# Mutating a nanobody against a cysteine methyltransferase

The target is a cysteine methyltransferase from Actinomycetes, or possibly one domain of it. Its binding site is a largely helical surface where hydrophobic side chains lie among glutamates, bordered by loops.

Target sequence: MSSPEEYAEAVLVLVESVPAGRATTYGAIADVLQEQLGTGGPRTVARVMATDGSGVPWWRCVRADGTLPGHLIAEALQSWYAEGTPVRGDRVDLPKAFWQPSPGA

Starting nanobody: QVQLVESGGGLVQAGGSLRLSCAASGFVSDIPGTAWFRRAPGKEREFVAAIIWISDGTFYTDSVKGRFTISRDHAKNTVSLQMNSLRPEDTAVYYCAARVGKIYGLGGFDYWGQGTRVTVSA

Co-folded model of the target and the binder:
């Protein structure tokens, strides 16, 4: 059974694994970790990102509709632009940008 | 505080193997998360593999999955990356990185090694 610290580390590692110009979702990460660690969900992933995510490429991990919380949008747009991430308005264009996180071994 | 030293890089022919090691010195017997990144000339640093504390859970970028294996030795405070079936595309400087202490508040890796060069010739 994983600890909260282990779950948070796994979330951060998966976000770090997303290449520049691509994005994944809280739900996609949660699905991988449910298979690998047997726990968690999209809201748990989002909470980890909110509390611990400032040092990882957090703009590459978005909601299912491609959005981020409003206070992050301006900084996220700068990062998406710099990396060539497909965007639509002030959200990631997930049909073009989506990156499936890989389960661990 | 913590210092990371990579070793094991070198020149190898395509199809060959190398084993990289990352030794941590300075203190802690366990490091919550350790990862390998690589940077090829003219490219951004990219994630390669990571191993986490309790479960020894491992994560790999797709291009190395099945060829690279990350492992750790808790007693020696070392992490290794076994690289098999090497391809010219794996040519890069490989860096190890670690989170130590209160990593959940920062999110990023606190410590980075200076890198070890891997060259894979055709």
């Amino acid at each position: 059974m994983s600890s909260p610290e282990e779950y948070a580390e796994a979330v951060l590692v998966l976000v770090e694994s997303v290449p520049a110009g691509r994005a994944t979702t809280y739900g996609a990460i949660a699905d991988v970790l449910q298979e690998q660690l047997g726990t968690g969900g999209p809201r748990t992933v989002a909470r980890v990102m909110a509390t611990d995510g400032s040092g990882v490429p957090w703009w590459r991990c978005v909601r299912a509709d491609g959005t981020l919380p409003g206070h992050l949008i301006a900084e996220a747009l700068q990062s998406w632009y710099a990396e060539g991430t497909p965007v639509r308005g002030d959200r990631v264009d997930l049909p073009k940008a989506f990156w499936q996180p890989s389960p661990g071994a | 505080q913590v210092q990371l030293v990579e070793s094991g890089g070198g020149l190898v022919q395509a199809g060959g193997s190398l084993r990289l090691s990352c030794a941590a010195s300075g203190f802690v017997s366990d490091i919550p998360g350790t990862a390998w990144f690589r940077r090829a000339p003219g490219k951004e640093r990219e994630f390669v593999a990571a191993i986490i504390w309790i479960s020894d859970g491992t994560f790999y970028t797709d291009s190395v999955k099945g060829r690279f294996t990350i492992s750790r030795d808790h007693a020696k405070n070392t992490v290794s990356l076994q690289m098999n079936s090497l391809r010219p595309e794996d040519t890069a400087v490989y860096y190890c990185a670690a989170r130590v202490g209160k990593i959940y508040g920062l999110g990023g890796f606190d410590y980075w090694g200076q890198g070890t060069r891997v060259t894979v010739s055709a």

Numbering runs sequentially along each chain, and residues belong to the nanobody unless assigned to the target. All structures and outcomes here are computed predictions, with no binding measurements behind them.

Initially, CDR2 and the framework cover target Ala10, Val13 and Leu14, while CDR3 reaches target Glu9, Glu16 and the loop from Asp52 to Gly55. Each variant is compared with the template, the best design so far.

## Arginine in place of Ser55

Arginine at this CDR2 position is expected to reduce affinity. Serine hydrogen-bonds to target Glu6, whereas the variant has no reliable docking geometry. Arginine's charge suits a glutamate, so its bulk may be the difficulty.

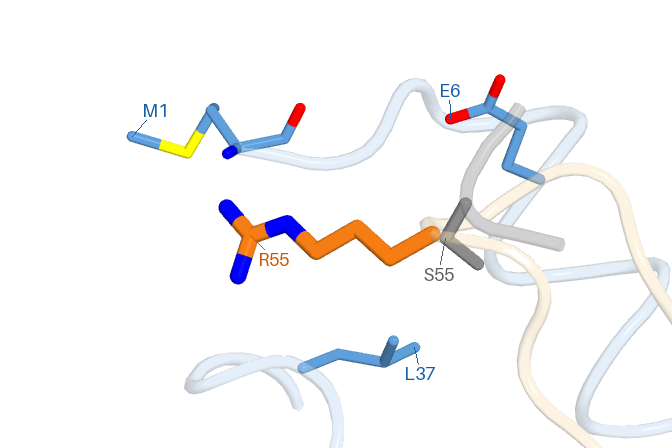
Arginine in place of Ser55 near target Met1, Glu6 and Leu37, with the old side chain gray, the new one orange and target residues blue. These views use one predicted model apiece and draw its polar contacts as dashes; the text follows the consensus of the predictions, so the two can differ.

## Serine in place of Leu106

With serine at this CDR3 position, the modelled interface improves. The backbone hydrogen bond to target Gly55 persists, while that to target Ser54 disappears. Target Asp52 exchanges a backbone bond with nanobody Gly107 for a salt bridge with nanobody Lys102, suggesting that the smaller, polar residue lets the loop resettle. This variant becomes the template.

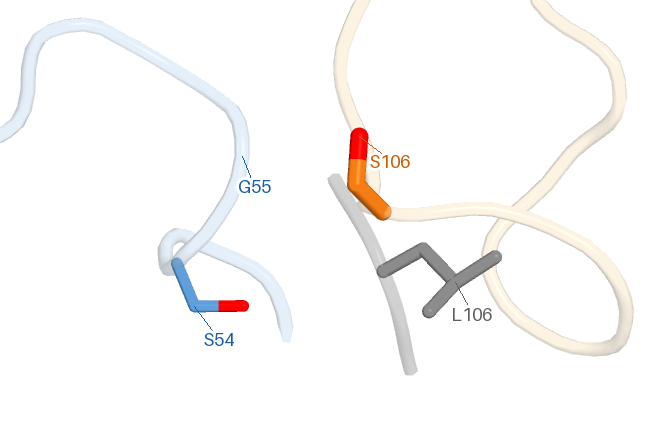
Serine in place of Leu106, beside target Ser54 and Gly55.

## Threonine in place of Val28, aspartate in place of Ser55, tyrosine in place of Phe109

Together these mutations are predicted to destabilize the complex severely. In the template, Val28 in CDR1 has no lasting target contact, Ser55 bonds to target Glu6, and Phe109 in CDR3 rests against target Glu16. The variant cannot be placed reliably. Aspartate may repel the nearby glutamate, but its effect is not isolated.

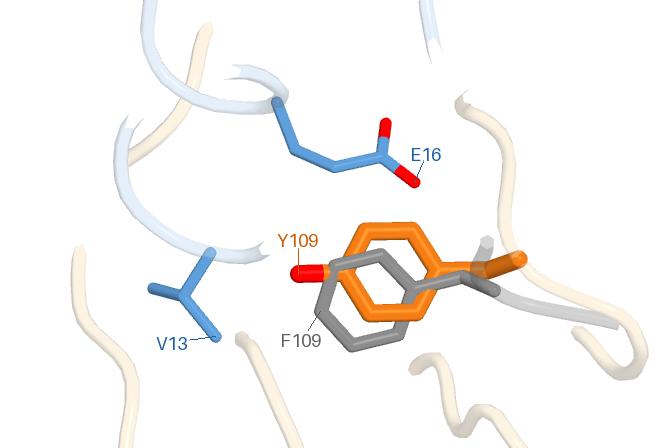
Tyrosine in place of Phe109, superimposed on the template's pose near target Val13 and Glu16.

## Histidine in place of Ser55, serine in place of Lys102, lysine in place of Phe109

The predicted effect of this trio is strongly negative. It replaces the side chains that engage target Glu6, Asp52 and Glu16, respectively, and no dependable binding mode emerges. Any of the three could be responsible.

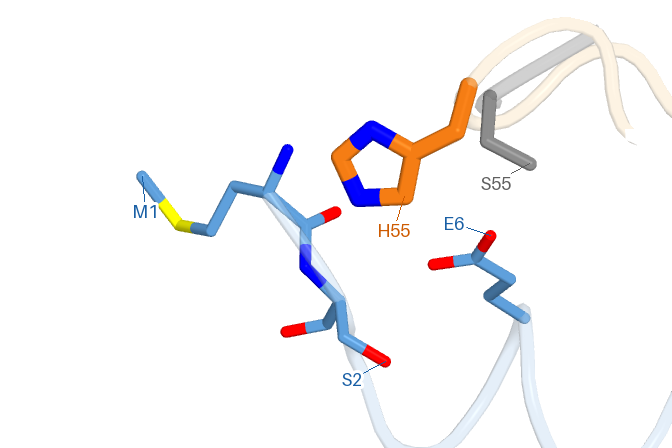
Histidine in place of Ser55, overlaid on the template's pose near target Met1, Ser2 and Glu6.

## Leucine in place of Ile52

This CDR2 mutation leaves expected affinity about unchanged. Leucine keeps the packing against target Glu6 and Glu9 and also reaches target Leu37, while Trp53 and Ile54 gain backbone bonds to target Glu6. A similar hydrophobic residue seems acceptable, but the template retains isoleucine.

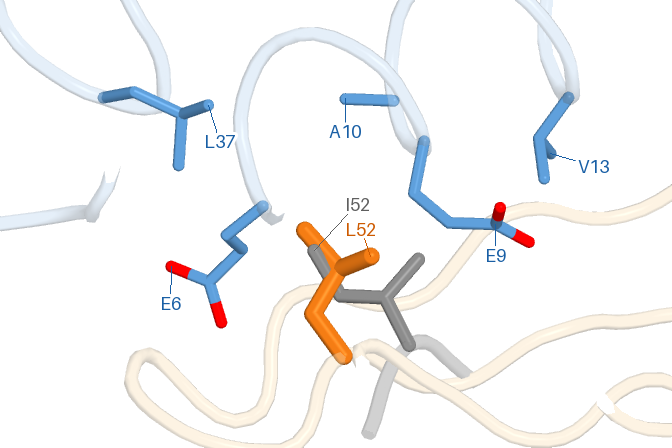
Leucine in place of Ile52, among target Glu6, Glu9, Ala10, Val13 and Leu37.

## Serine in place of Ile54

Serine here in CDR2 is expected to hurt considerably. Isoleucine lies against target Glu6, and without it the nanobody's placement becomes uncertain. Glutamate has a nonpolar stem, which serine is probably too small and polar to cover.

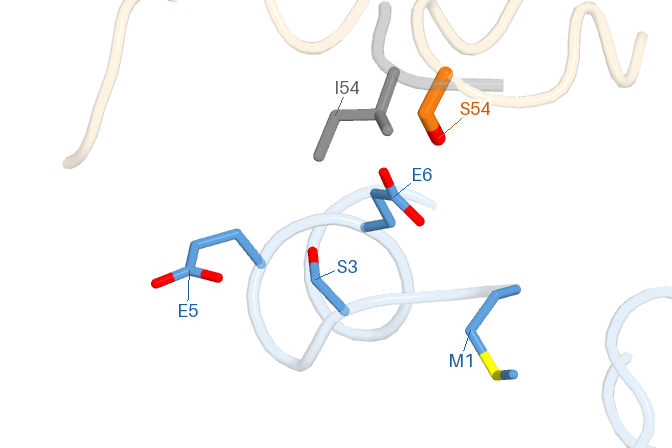
Serine in place of Ile54, near target Ser3, Glu5 and Glu6.

## Leucine in place of Phe59

The modelled interface deteriorates sharply with leucine at this CDR2 position. Phenylalanine spans target Ala10, Val13, Leu14, Leu33, Gln36 and Gly104, but the variant finds no convincing fit. Hydrophobicity alone appears insufficient, and the patch probably needs the ring's breadth.

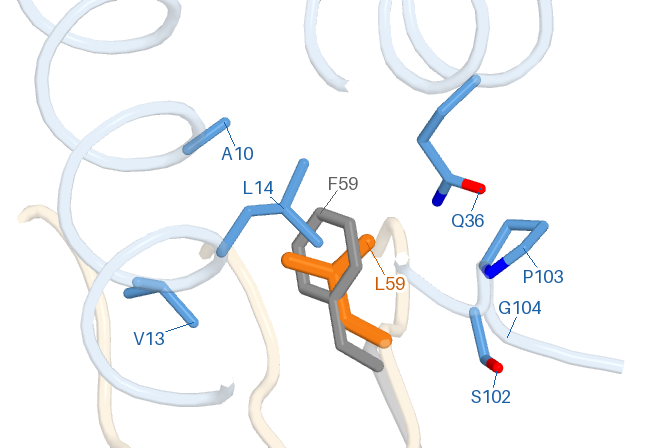
Leucine in place of Phe59, facing target Ala10, Val13, Leu14 and Gln36.

## Histidine in place of Ile54, methionine in place of Arg99, arginine in place of Gly107

This combination is expected to reduce affinity greatly. Ile54 normally meets target Glu6, while in CDR3 Arg99 leans on target Leu12 and Gly107 grazes target Leu12, Asp52 and Val56. With no trustworthy model of the variant complex, lost packing cannot be distinguished from added crowding.

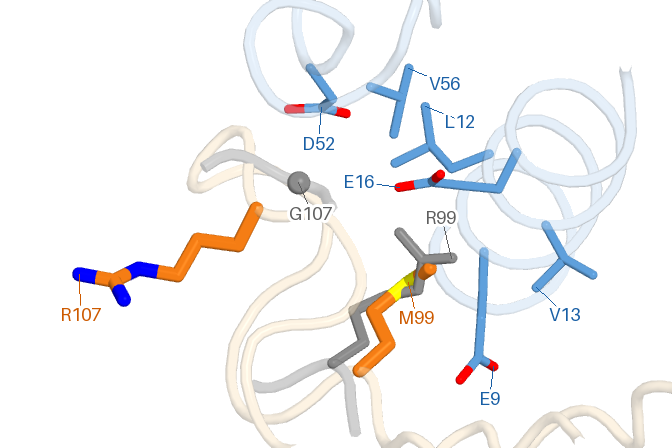
Methionine in place of Arg99 and arginine in place of Gly107, near target Glu9, Leu12, Glu16 and Asp52.

## Tyrosine in place of Gly108

Tyrosine at this CDR3 position has a strongly negative predicted effect. Glycine only brushes target Glu16, Gly55 and Val56, and the variant has no well-defined placement. The loop may accommodate a large ring poorly.

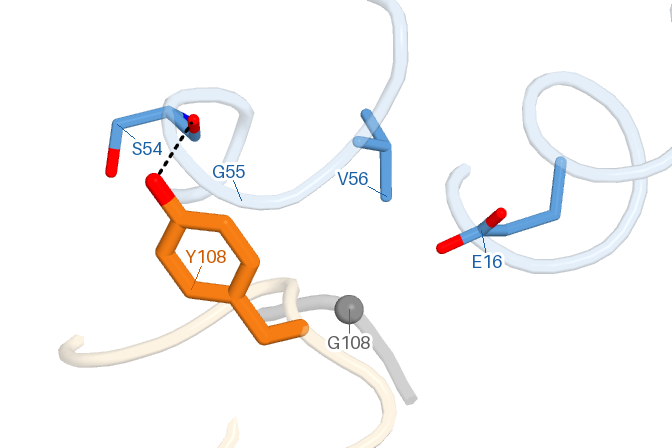
Tyrosine in place of Gly108, beside target Glu16, Ser54, Gly55 and Val56.

## Histidine in place of Ile52, methionine in place of Arg99, asparagine in place of Gly108

These mutations are predicted to destabilize the complex markedly. They alter packing partners of target Glu6, Glu9 and Leu12 and remove a flexible glycine. The docking becomes unreliable, with no single mutation identifiable as the cause.

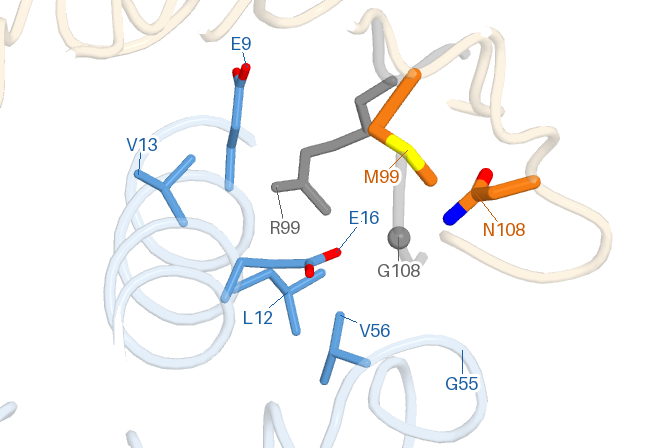
Methionine in place of Arg99 and asparagine in place of Gly108, overlaid on the template's pose near target Glu9, Leu12, Glu16 and Val56.

## Asparagine in place of Gly33

This CDR1 mutation is expected to hurt badly. Glycine's backbone hydrogen-bonds to target Glu9, whereas the variant lacks a credible bound orientation. Adding a side chain may obstruct that close approach or distort the backbone.

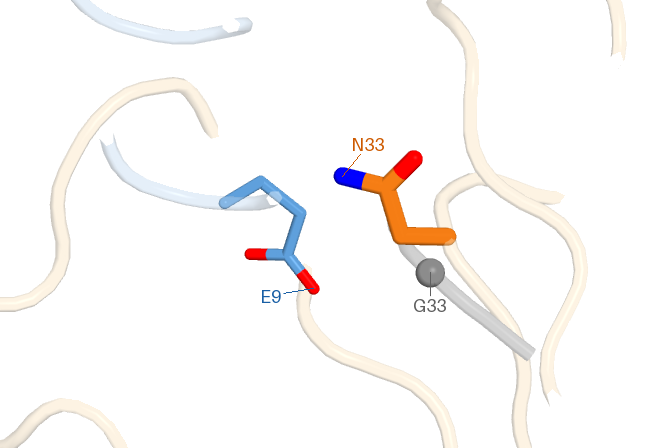
Asparagine in place of Gly33, beside target Glu9.

## Asparagine in place of Ile52

With asparagine here, the modelled interface deteriorates greatly. Isoleucine's packing against target Glu6 and Glu9 gives way to an uncertain arrangement. Since leucine is tolerated and asparagine is not, the position probably needs nonpolar surface despite its acidic neighbors.

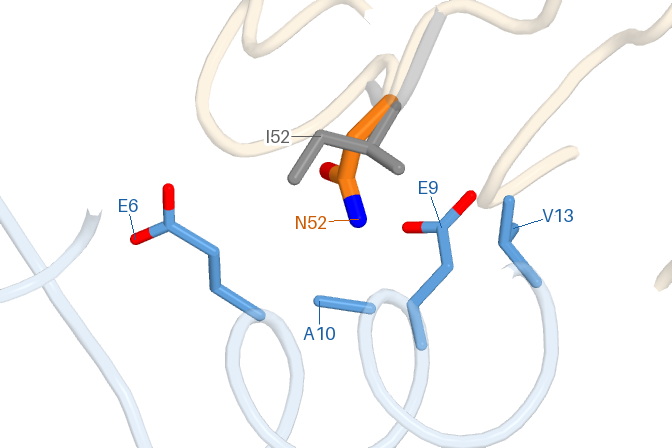
Asparagine in place of Ile52, superimposed on the template's pose near target Glu6, Glu9, Ala10 and Val13.

## Threonine in place of Arg99

Threonine is expected to reduce affinity steeply. Arginine lies along target Leu12, and the variant cannot be docked with confidence. Both reach and positive charge may matter near the target's glutamates, which would also fit the two combinations containing methionine here.

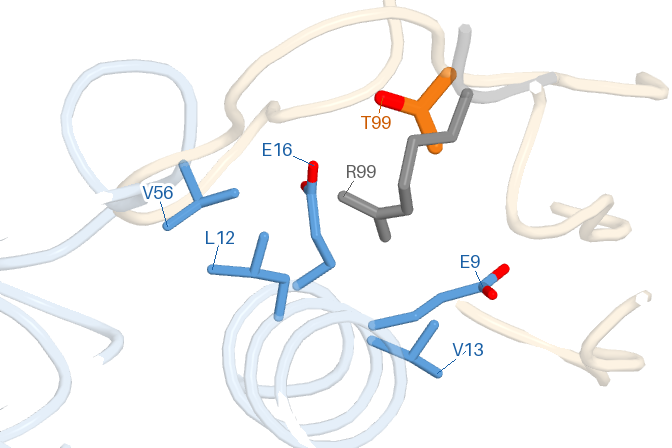
Threonine in place of Arg99, overlaid on the template's pose near target Glu9, Leu12 and Glu16.

## Glycine in place of Ile51

The predicted effect of this CDR2 mutation is negative. Neither residue consistently touches the target, yet the nanobody shifts. Despite some new contacts, Ile52 leaves target Glu9, Ser55 loses target Glu6, and Phe59 loses target Leu33. Ile51 may therefore support the loop from within.

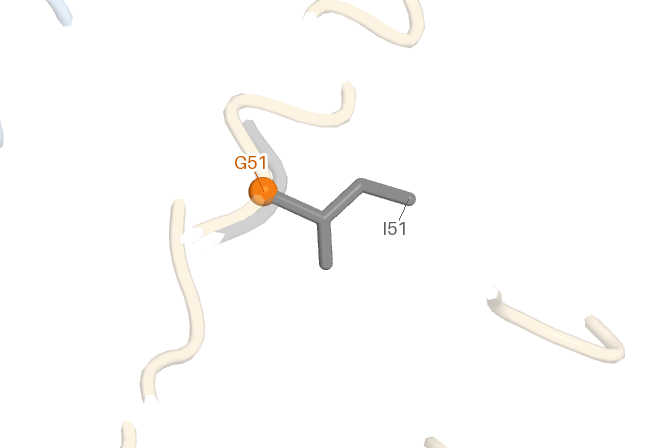
Glycine in place of Ile51, with the template laid onto the new pose and no target residue close enough to draw.

## Lysine in place of Pro32, glycine in place of Ser55, serine in place of Gly57

Together these mutations are expected to enhance affinity greatly. Neither Pro32 in CDR1 nor Gly57 in CDR2 has a persistent target contact, but Lys32 packs against target Glu9 and Ser57 hydrogen-bonds to target Glu6. Gly55 merely skims that glutamate, and Lys102 loses its salt bridge to target Asp52.

The hydrogen bond thus moves from position 55 to 57, perhaps with better geometry, while a positive charge arrives beside an acidic helix. The individual contributions cannot be separated, and all three mutations enter the template.

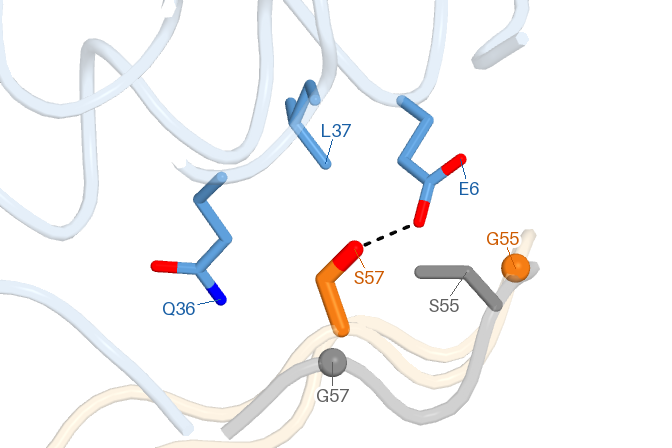
Serine in place of Gly57 and glycine in place of Ser55, near target Glu6, Gln36 and Leu37.

## Tyrosine in place of Gly108, on the new template

In this setting, tyrosine is predicted to destabilize the complex. Where glycine makes only glancing contact, tyrosine hydrogen-bonds to target Glu9 and Gly55 and covers target Leu12, Val13, Glu16 and Val56. Lys32 gains a salt bridge, but Ile52 loses target Ala10 and framework Lys65 loses its bond to target Pro103. The local gains may come at the expense of the overall fit.

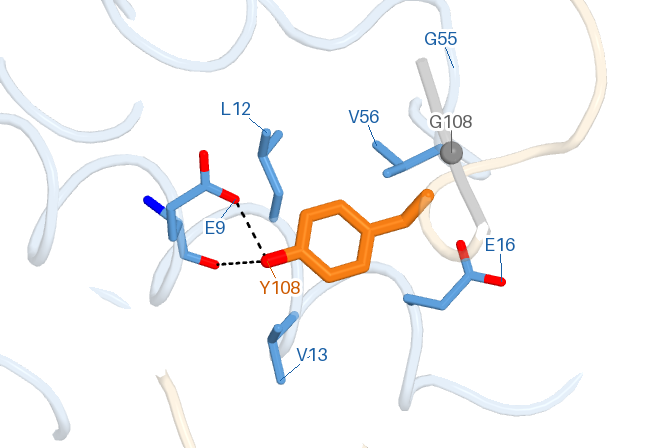
Tyrosine in place of Gly108, among target Glu9, Leu12, Val13, Glu16, Gly55 and Val56.

## Leucine in place of Ile52, serine in place of Ile54, tyrosine in place of Gly108

The modelled interface deteriorates substantially with this set. Tyrosine again makes extensive contacts, but Leu52 lacks isoleucine's contact with target Val13, and Ser54 gives up most of the packing against target Glu5 and Glu6. The earlier single mutations point to positions 54 and 108 as the likelier causes.

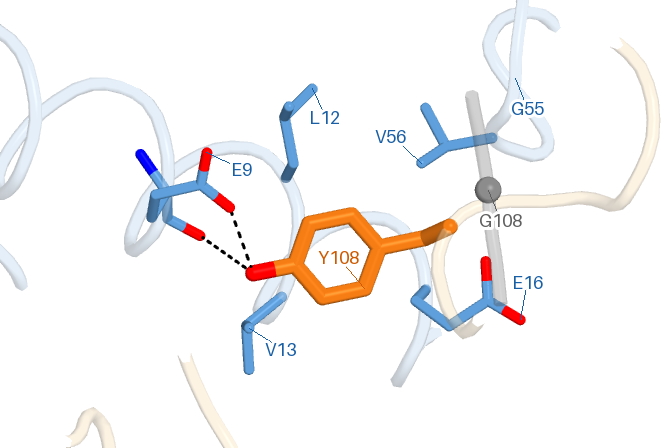
Tyrosine in place of Gly108 in the combined variant, near target Glu9, Leu12, Val13 and Val56.

## Arginine in place of Lys32

The predicted effect of arginine is essentially neutral. It preserves the packing against target Glu9 and adds a salt bridge there, while Lys102 regains its bridge to target Asp52. These contacts do not explain the lack of gain, and lysine stays.

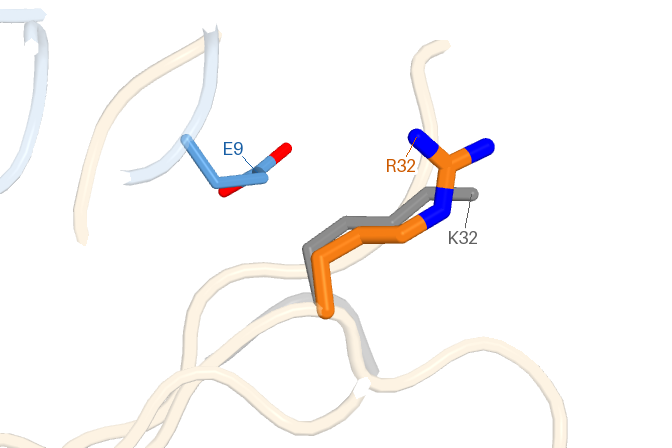
Arginine in place of Lys32, beside target Glu9.

## Glutamine in place of Gly107

Glutamine in this CDR3 position is expected neither to help nor to hurt. Like glycine, it scarcely meets target Gly55, suggesting that the side chain has little to engage. Elsewhere, Phe59 trades target Val13 for target Val32, and Arg99 gains target Leu12. The template is retained.

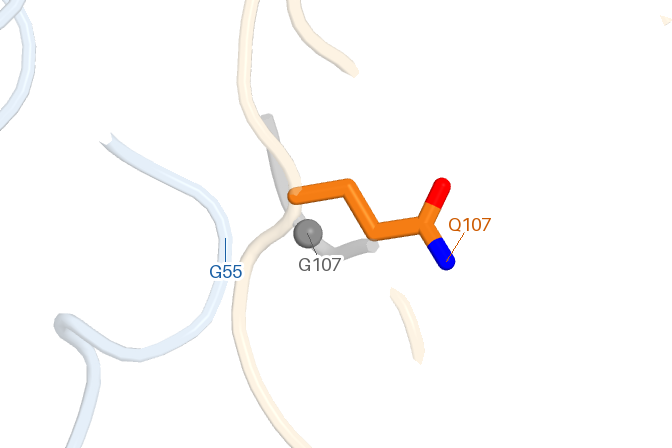
Glutamine in place of Gly107, beside target Gly55.

## The final design

The best design carries lysine in place of Pro32, glycine in place of Ser55, and serine in place of both Gly57 and Leu106. Its interface is modelled with confidence, and its predicted affinity is far better than that of the starting nanobody.

Final sequence: QVQLVESGGGLVQAGGSLRLSCAASGFVSDIKGTAWFRRAPGKEREFVAAIIWIGDSTFYTDSVKGRFTISRDHAKNTVSLQMNSLRPEDTAVYYCAARVGKIYGSGGFDYWGQGTRVTVSA

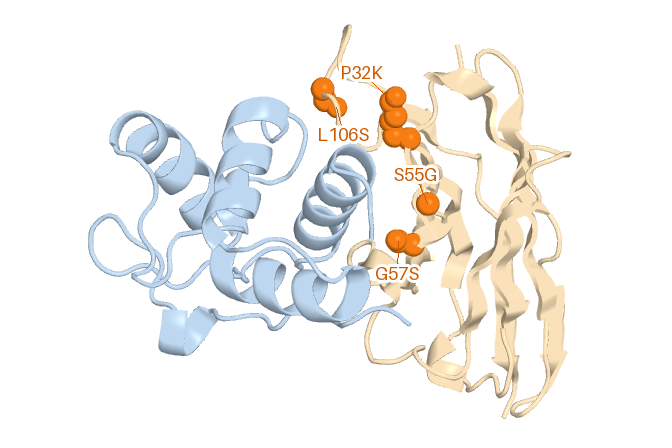
The final complex, with the target pale blue, the nanobody pale orange and side chains that differ from the start as orange spheres.

## What the target wants from a binder

The predictions favor a hydrophobic center. The aromatic ring of Phe59 covers the patch around target Ala10, Val13 and Leu14, with Phe47 and Ala50 also meeting target Val13. Aliphatic side chains suit positions 52 and 54, which lie against the target's first helix.

Around that center, the favored design meets the target's glutamates with basic and hydrogen-bonding groups: lysine or arginine at 32 and arginine at 99 for target Glu9, and Ser57, accompanied by Gly55, for target Glu6. Phe109 rests on target Glu16, while Thr58, Asp62, Lys65 and Lys102 supply peripheral hydrogen bonds. Serine is preferred to leucine at 106.

The predictions disfavor small polar residues at 52, 54 and 99, leucine at 59, arginine at 55, and removal of the Ile51 side chain. Glycine is best kept at 33 and at 108, where tyrosine can add contacts and still lower the expected affinity.